The binder covered a largely helical surface on the VPS9 domain of mouse Ras and Rab interactor 3, where small and hydrophobic residues lay among aromatic rings and exposed acidic side chains. All structures and effects on binding described here were computed by a structure prediction model, and none was measured in a laboratory.

Target sequence: HSRDGSLQQLKENQLVVLATTTTDLGVTTSVPEVAVMEKILQKLTSMHKAYSPGKKISILLKTCKLIYDSMALGNPGKPYGADDFLPVLMYVLARSNLTEMLLNVEYMMELMDPALQLGEGSYYLTTTYGALEHIKNYDKITVT

Starting binder, 63 residues long: MNIQIVKDLIKLIKRKIRMNQKLVKDLEKSPEDNKKDIAYGKLLVRMYRFLLAYFERLLKRRQ

Co-folded model of the target and the binder:
């Protein structure tokens, strides 16, 4: 099935992304420092263990806010959009359990409560899904 | 194909934009009662538009 191939591609490209410099990945801001990265990864582990899509989305939102805060510490007062955020998110995700991440993102997207579709959680879920798809289809040659 | 997956993501993002734009239009029927919610919905539309532009550029590079 396409999921097995999708997971294999994600794992292979995870190694490519880990080997890519922050500049080549498109990072223009600060990435999370070690202590913040550990906190982020612990939150992602908690997200994977949570039972409900709503709780998972809430934890994802908090995790994304930590990433944004790390970006802002290095570049105070600067507005950030998807061009700034997605490379840092890819940096973070590549250092996490991508198999669990993909499974849980797909679970959340399938079972998202209509009320949650209109909040920031839905935005960050969509963004995270996009980052995972970017990693899965990552082509280092095109980037360079 | 990889291109089709990016196209499907672009369609999803566009749907999120339309949903939030519709909500903002409904809220604007009573703007004094809904000032915070209108601002929030407009912010989300801007955020989704940046996300859309990101993936549209990604699609263009792969073509």
């Amino acid at each position: 099935h396409s999921r097995d191939g999708s997971l294999q591609q994600l794992k292979e490209n995870q190694l490519v992304v880990l080997a890519t410099t922050t500049t080549d990945l498109g990072v223009t801001t600060s990435v999370p420092e070690v202590a913040v990265m550990e906190k982020i990864l612990q939150k992602l582990t908690s997200m994977h263990k949570a039972y409900s899509p709503g709780k998972k989305i809430s934890i994802l939102l908090k995790t994304c806010k930590l990433i944004y805060d790390s970006m802002a510490l290095g570049n105070p007062g600067k507005p950030y959009g998807a061009d700034d955020f997605l490379p840092v998110l890819m940096y973070v995700l590549a250092r996490s359990n991508l198999t669990e991440m993909l499974l849980n993102v797909e679970y959340m997207m399938e079972l998202m409560d209509p009320a949650l579709q209109l909040g920031e959680g839905s935005y960050y879920l969509t963004t995270t899904y996009g980052a995972l798809e970017h990693i899965k289809n990552y082509d280092k040659i095109t980037v360079t | 194909m990889n291109i089709q997956i990016v196209k499907d993501l672009i369609k999803l993002i566009k749907r999120k934009i339309r949903m939030n734009q519709k909500l903002v239009k409904d809220l604007e029927k009573s703007p004094e009662d809904n000032k915070k919610d209108i601002a929030y919905g407009k912010l989300l539309v801007r955020m989704y538009r940046f996300l859309l532009a990101y993936f549209e550029r990604l699609l263009k590079r792969r073509q």

The binder's first helix set K16 against target S122 and M19 against target L118. Its second helix gathered M47, Y48 and L51 around target Y123, placed Y54 and L58 on target H134, and paired R57 with target D83.

The first mutant carried M47K and R62L, and its predicted binding was far stronger than that of the start. The lysine kept methionine's contact with target Y123, adding a salt bridge to target E120 and a hydrogen bond to target Y124. The leucine exchanged arginine's hydrogen bond to the backbone of target N137 for packing against target N137 and I141. Charge pairing, hydrophobic burial or both could have contributed, and this mutant became the running best.

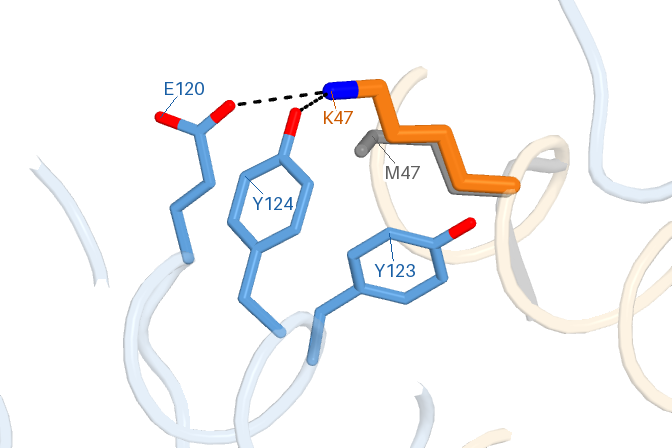
Binder M47K beside target E120, Y123 and Y124, with the old side chain gray, the new one orange and target residues blue. These views use one predicted model apiece and draw its polar contacts as dashes; the discussion ignores those that don't recur across predictions.

M1N together with Y54N left predicted affinity about level, and neither was kept. Binder position 1 had no lasting contact in either form. At position 54, asparagine gave up the ring's packing on target A82, D83 and H134, but hydrogen-bonded to the latter two and still touched target L86. Polar contact may have offset the lost surface.

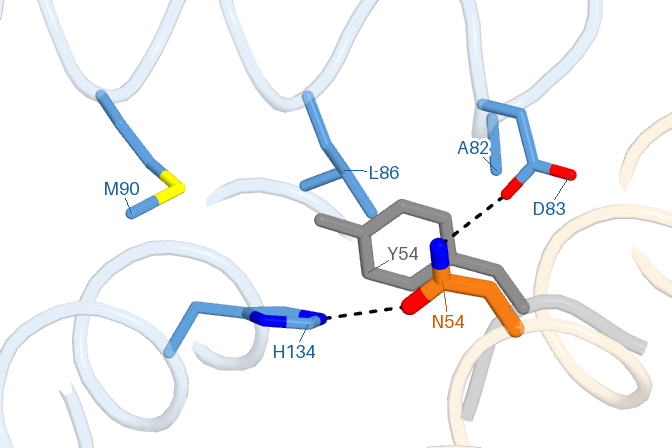
Binder Y54N with target A82, D83, L86 and H134.

With F50Y and L51I, predicted binding was slightly weaker than in the running best. Either ring at binder position 50 only grazed target G81 and A82, and isoleucine met target A82, Y123 and T127 just as leucine had. These unchanged contacts did not explain the small decline, and the pair was dropped.

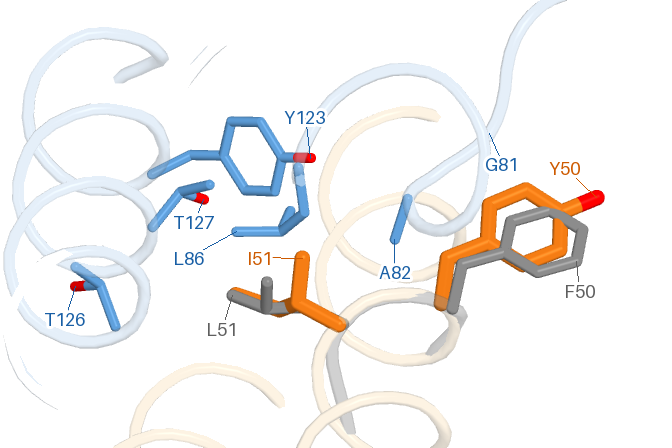
Binder L51I and F50Y near target G81, A82, Y123 and T127.

The replacements Y40K and Y48F were expected to hurt and were set aside. The binder's tyrosines had hydrogen-bonded to the target backbone, at E120 and Y123 respectively. Lysine found no stable partner, while phenylalanine still lay against target Y123 but lacked the hydroxyl needed for the bond. Either loss might have been responsible.

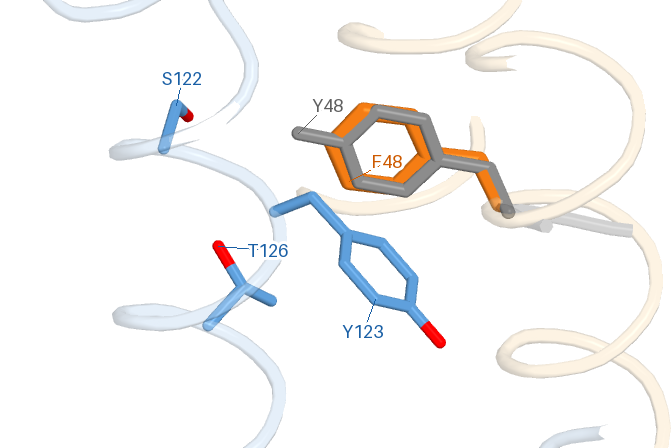
Binder Y48F beside target S122, Y123 and T126.

K16Q and L62H made predicted affinity fall steeply, so the running best stood. Binder K16 had donated hydrogen bonds to target S122 and the backbone of target Q117, residues that the shorter, neutral glutamine hardly reached. Histidine rested on target D139 instead of covering target N137 and I141 as leucine had. Both helices thus gave up contacts, and the cost could not be assigned to just one.

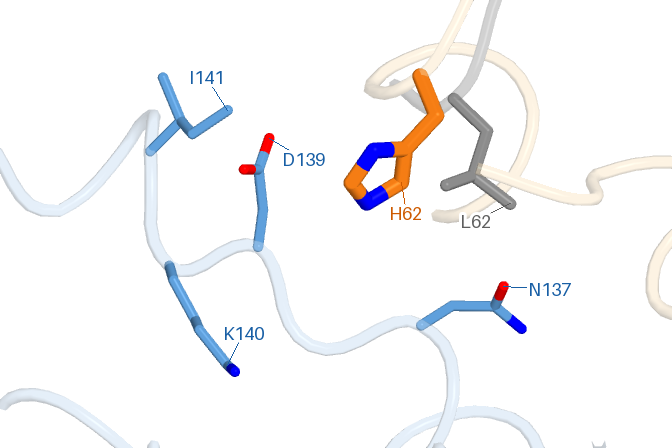
Binder L62H among target N137, D139, K140 and I141.

A mutant bearing Y48W and F55H had weaker predicted binding and was not retained. Tryptophan spread across target S122, Y123 and T126 without tyrosine's backbone hydrogen bond. Histidine abandoned phenylalanine's packing on target G130 and bonded to target H134, which lost its contacts with binder Y54. A glycine leaves a shallow hollow on a helix, and a nonpolar ring plausibly filled it better.

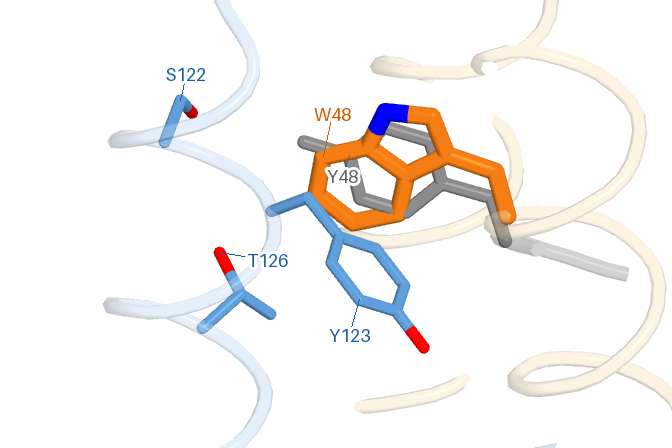
Binder Y48W with target S122, Y123 and T126.

When M1S, K47M and F50Q were combined, predicted affinity rose, giving a new running best. Serine made no regular target contact, and glutamine, much like the phenylalanine before it, only brushed the target around G81 and A82. The restored methionine kept target Y123 but surrendered lysine's links to target E120 and Y124, while binder N2 gained hydrogen bonds to target Q9 and K136. The source of the gain was unclear, but the lysine's salt bridge appeared dispensable, pointing indirectly to R62L in the earlier improvement.

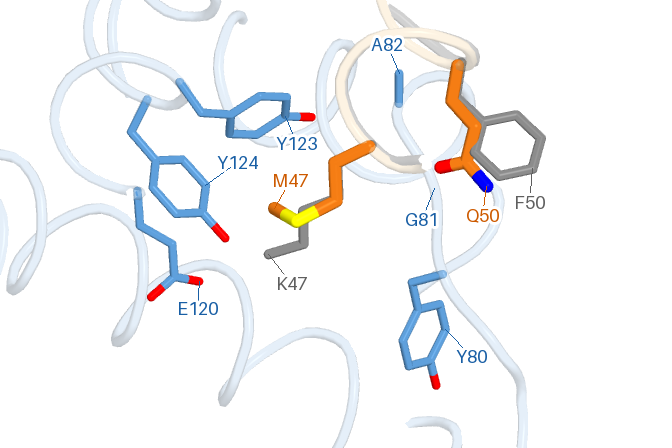
Binder K47M and F50Q near target G81, A82, E120, Y123 and Y124.

M19F, L44N and Y48W together made little difference to predicted binding and were not adopted. Phenylalanine took over methionine's place on target L118, asparagine lost leucine's hold on target G119 and E120, and binder Y40 also let go of target E120. Tryptophan again traded a hydrogen bond for broader packing over target S122, Y123 and T126. Its tolerance here suggested, without proving, that F55H had been the costlier partner before.

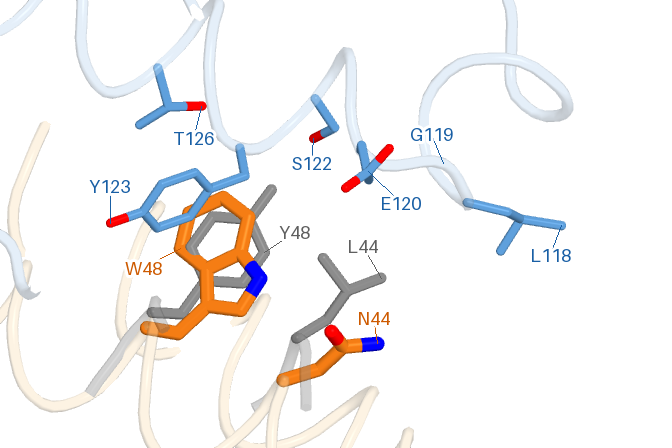
Binder Y48W and L44N with target G119, E120, S122, Y123 and T126.

The pair I5Y and L58H was expected to hurt slightly, leaving the running best in place. Isoleucine had touched target Y129 and E133; the larger tyrosine lay along target E133, H134 and N137 and hydrogen-bonded to that histidine. Binder H58 preserved leucine's contacts with target H134 and I141. Nearby, binder N2 lost its bonds to target Q9 and K136, so the added bulk may have disturbed the start of the helix.

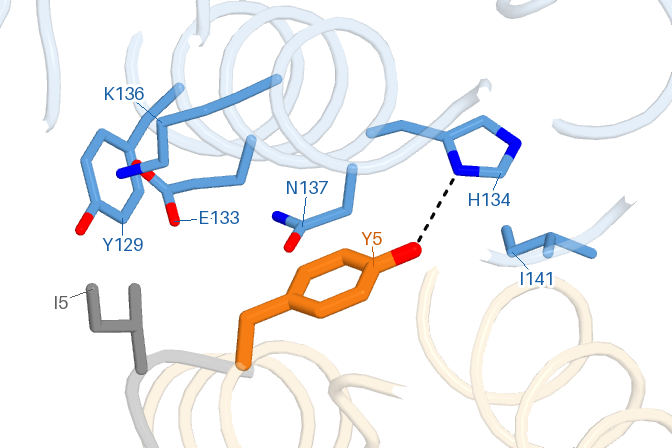
Binder I5Y beside target Y129, E133, H134 and N137.

After L43R and R61K, predicted affinity was essentially unchanged, and the mutant was passed over. Neither leucine nor arginine at binder position 43 engaged the target consistently. Lysine at position 61 leaned on target I141 as arginine had, presumably through the hydrocarbon stem that both possess.

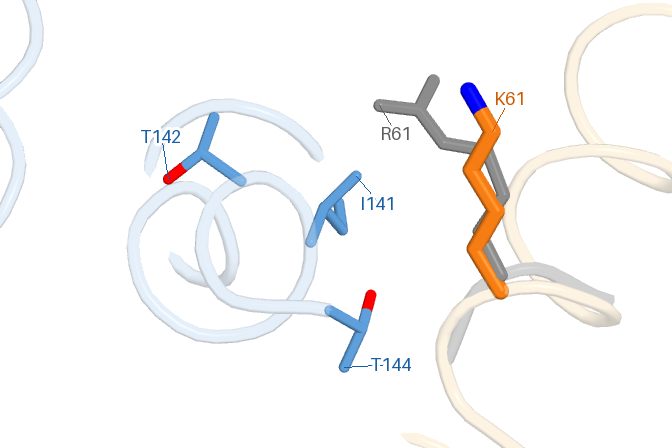
Binder R61K near target I141, T142 and T144.

N2L, Y48F and L51H gave far weaker predicted binding and were discarded. The complex could not be modelled reliably, so the new contacts were unknown. In the running best, binder N2 had hydrogen-bonded to target Q9, K136 and N137, binder Y48 had bonded to the backbone of target Y123, and binder L51 had nestled against target Y123 and T127. Removing those polar groups while introducing histidine at a packed site may have been too much at once.

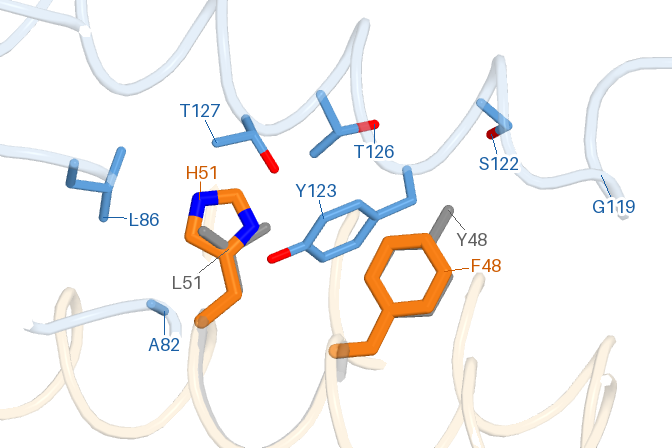
Binder L51H and Y48F with target A82, S122, Y123, T126 and T127.

With K22Q and L58F, predicted binding stayed much the same, and the running best was unaltered. Binder position 22 had no settled contact before or after. Phenylalanine occupied leucine's site against target H134 and I141, which seemed to accept a larger hydrophobic group without rewarding it.

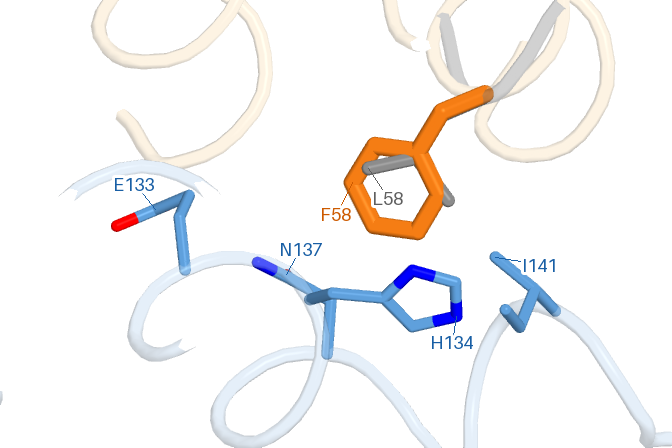
Binder L58F beside target H134, N137 and I141.

I5G combined with L43R was expected to help slightly, and both passed into the running best. Glycine relinquished isoleucine's packing on target Y129 and E133, binder N2 lost its hydrogen bonds to the target, and binder L9 settled onto target G130. This time the arginine formed a salt bridge with target E120. Since L43R had shown no such pairing alongside R61K, trimming position 5 may have let the binder sit a little differently.

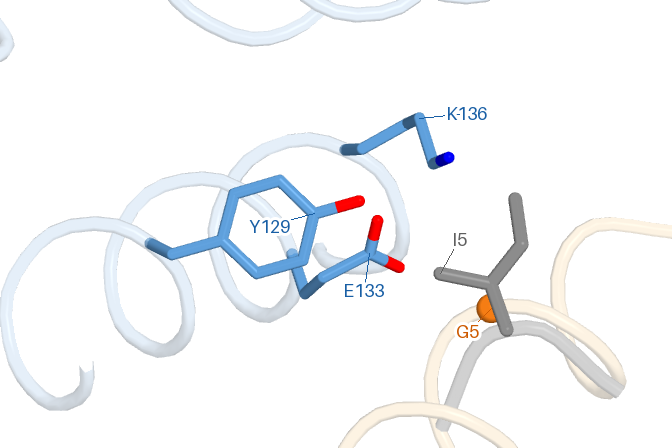
Binder I5G near target Y129, E133 and K136.

On introducing Y48V and R57K, predicted affinity fell, and neither was carried forward. Lysine maintained arginine's salt bridge to target D83. Valine, however, scarcely reached target Y123, whereas tyrosine had bonded to its backbone and covered both it and target T126. The missing ring and hydroxyl were the likelier cause.

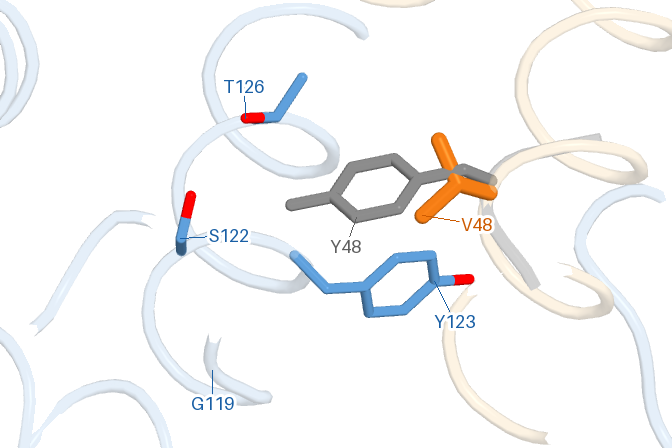
Binder Y48V with target G119, S122, Y123 and T126.

The replacements K11R and R61K were expected neither to help nor to hurt, and were left out. Both conserved a positive charge. Binder position 11 remained without a regular target partner, and lysine again stood in for arginine against target I141.

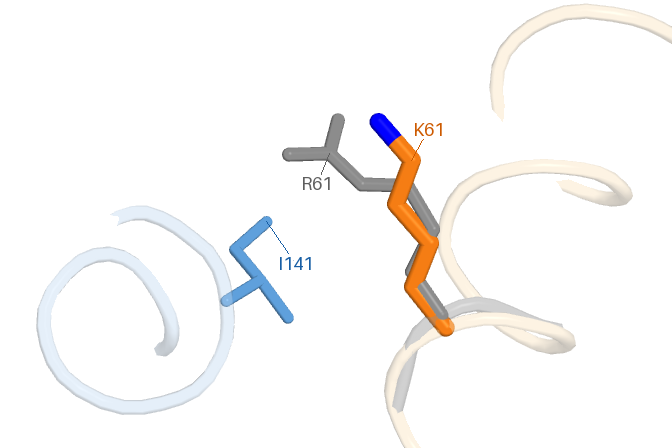
Binder R61K beside target I141.

For L51T with Y54H, predicted affinity held roughly steady, and the running best remained. Threonine replaced leucine's packing on target Y123 and T127 with a hydrogen bond to target Y123. Histidine lost tyrosine's contacts with target A82 and H134, but kept target L86 and bonded to target D83. As with Y54N, new hydrogen bonds may have compensated for reduced packing.

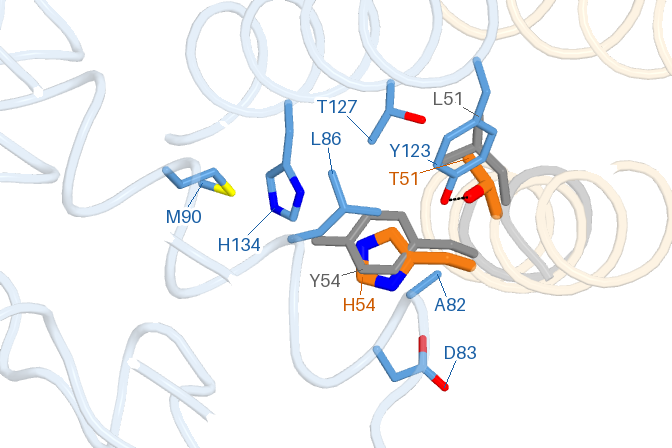
Binder Y54H and L51T among target D83, L86, Y123, T127 and H134.

The best design of the series carried M1S, I5G, L43R, F50Q and R62L. Its interface was modelled with confidence, and its predicted binding was far stronger than that of the start.

Best binder sequence: SNIQGVKDLIKLIKRKIRMNQKLVKDLEKSPEDNKKDIAYGKRLVRMYRQLLAYFERLLKRLQ

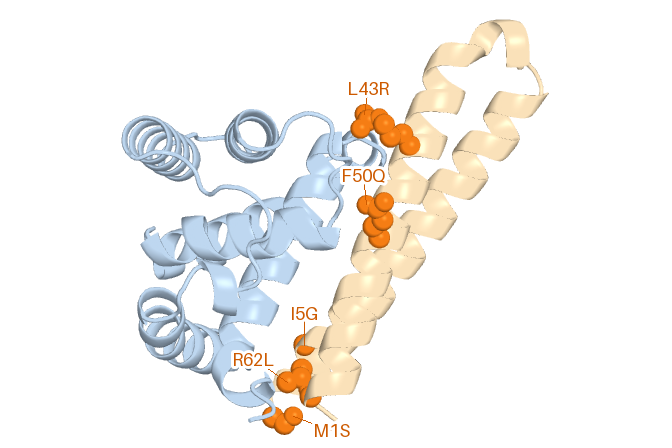
The whole final complex, with the target pale blue, the binder pale orange and side chains that differ from the start as orange spheres.

Taken together, the predictions favored a second helix that laid hydrophobic side chains along the target: binder M47 and L51 on target Y123, binder F55 over target G130, leucine or phenylalanine at position 58 on target H134 and I141, and binder L62 on target N137 and I141. Binder position 48 appeared to need a large aromatic residue, with tyrosine also supplying a backbone hydrogen bond. Around this core, the favored design offered a lysine at position 16 to target S122, a tyrosine at position 40 to the backbone of target E120, and positive charges at positions 43 and 57 to target E120 and D83.

Binder position 54 tolerated smaller polar residues that bonded to target D83, and position 5 needed no side chain. The predictions disfavored mutants that shortened binder K16, reduced binder Y48 to valine or phenylalanine, or put histidine at position 51, 55, 62 or, more mildly, 58, although each of these replacements was only ever assessed alongside others.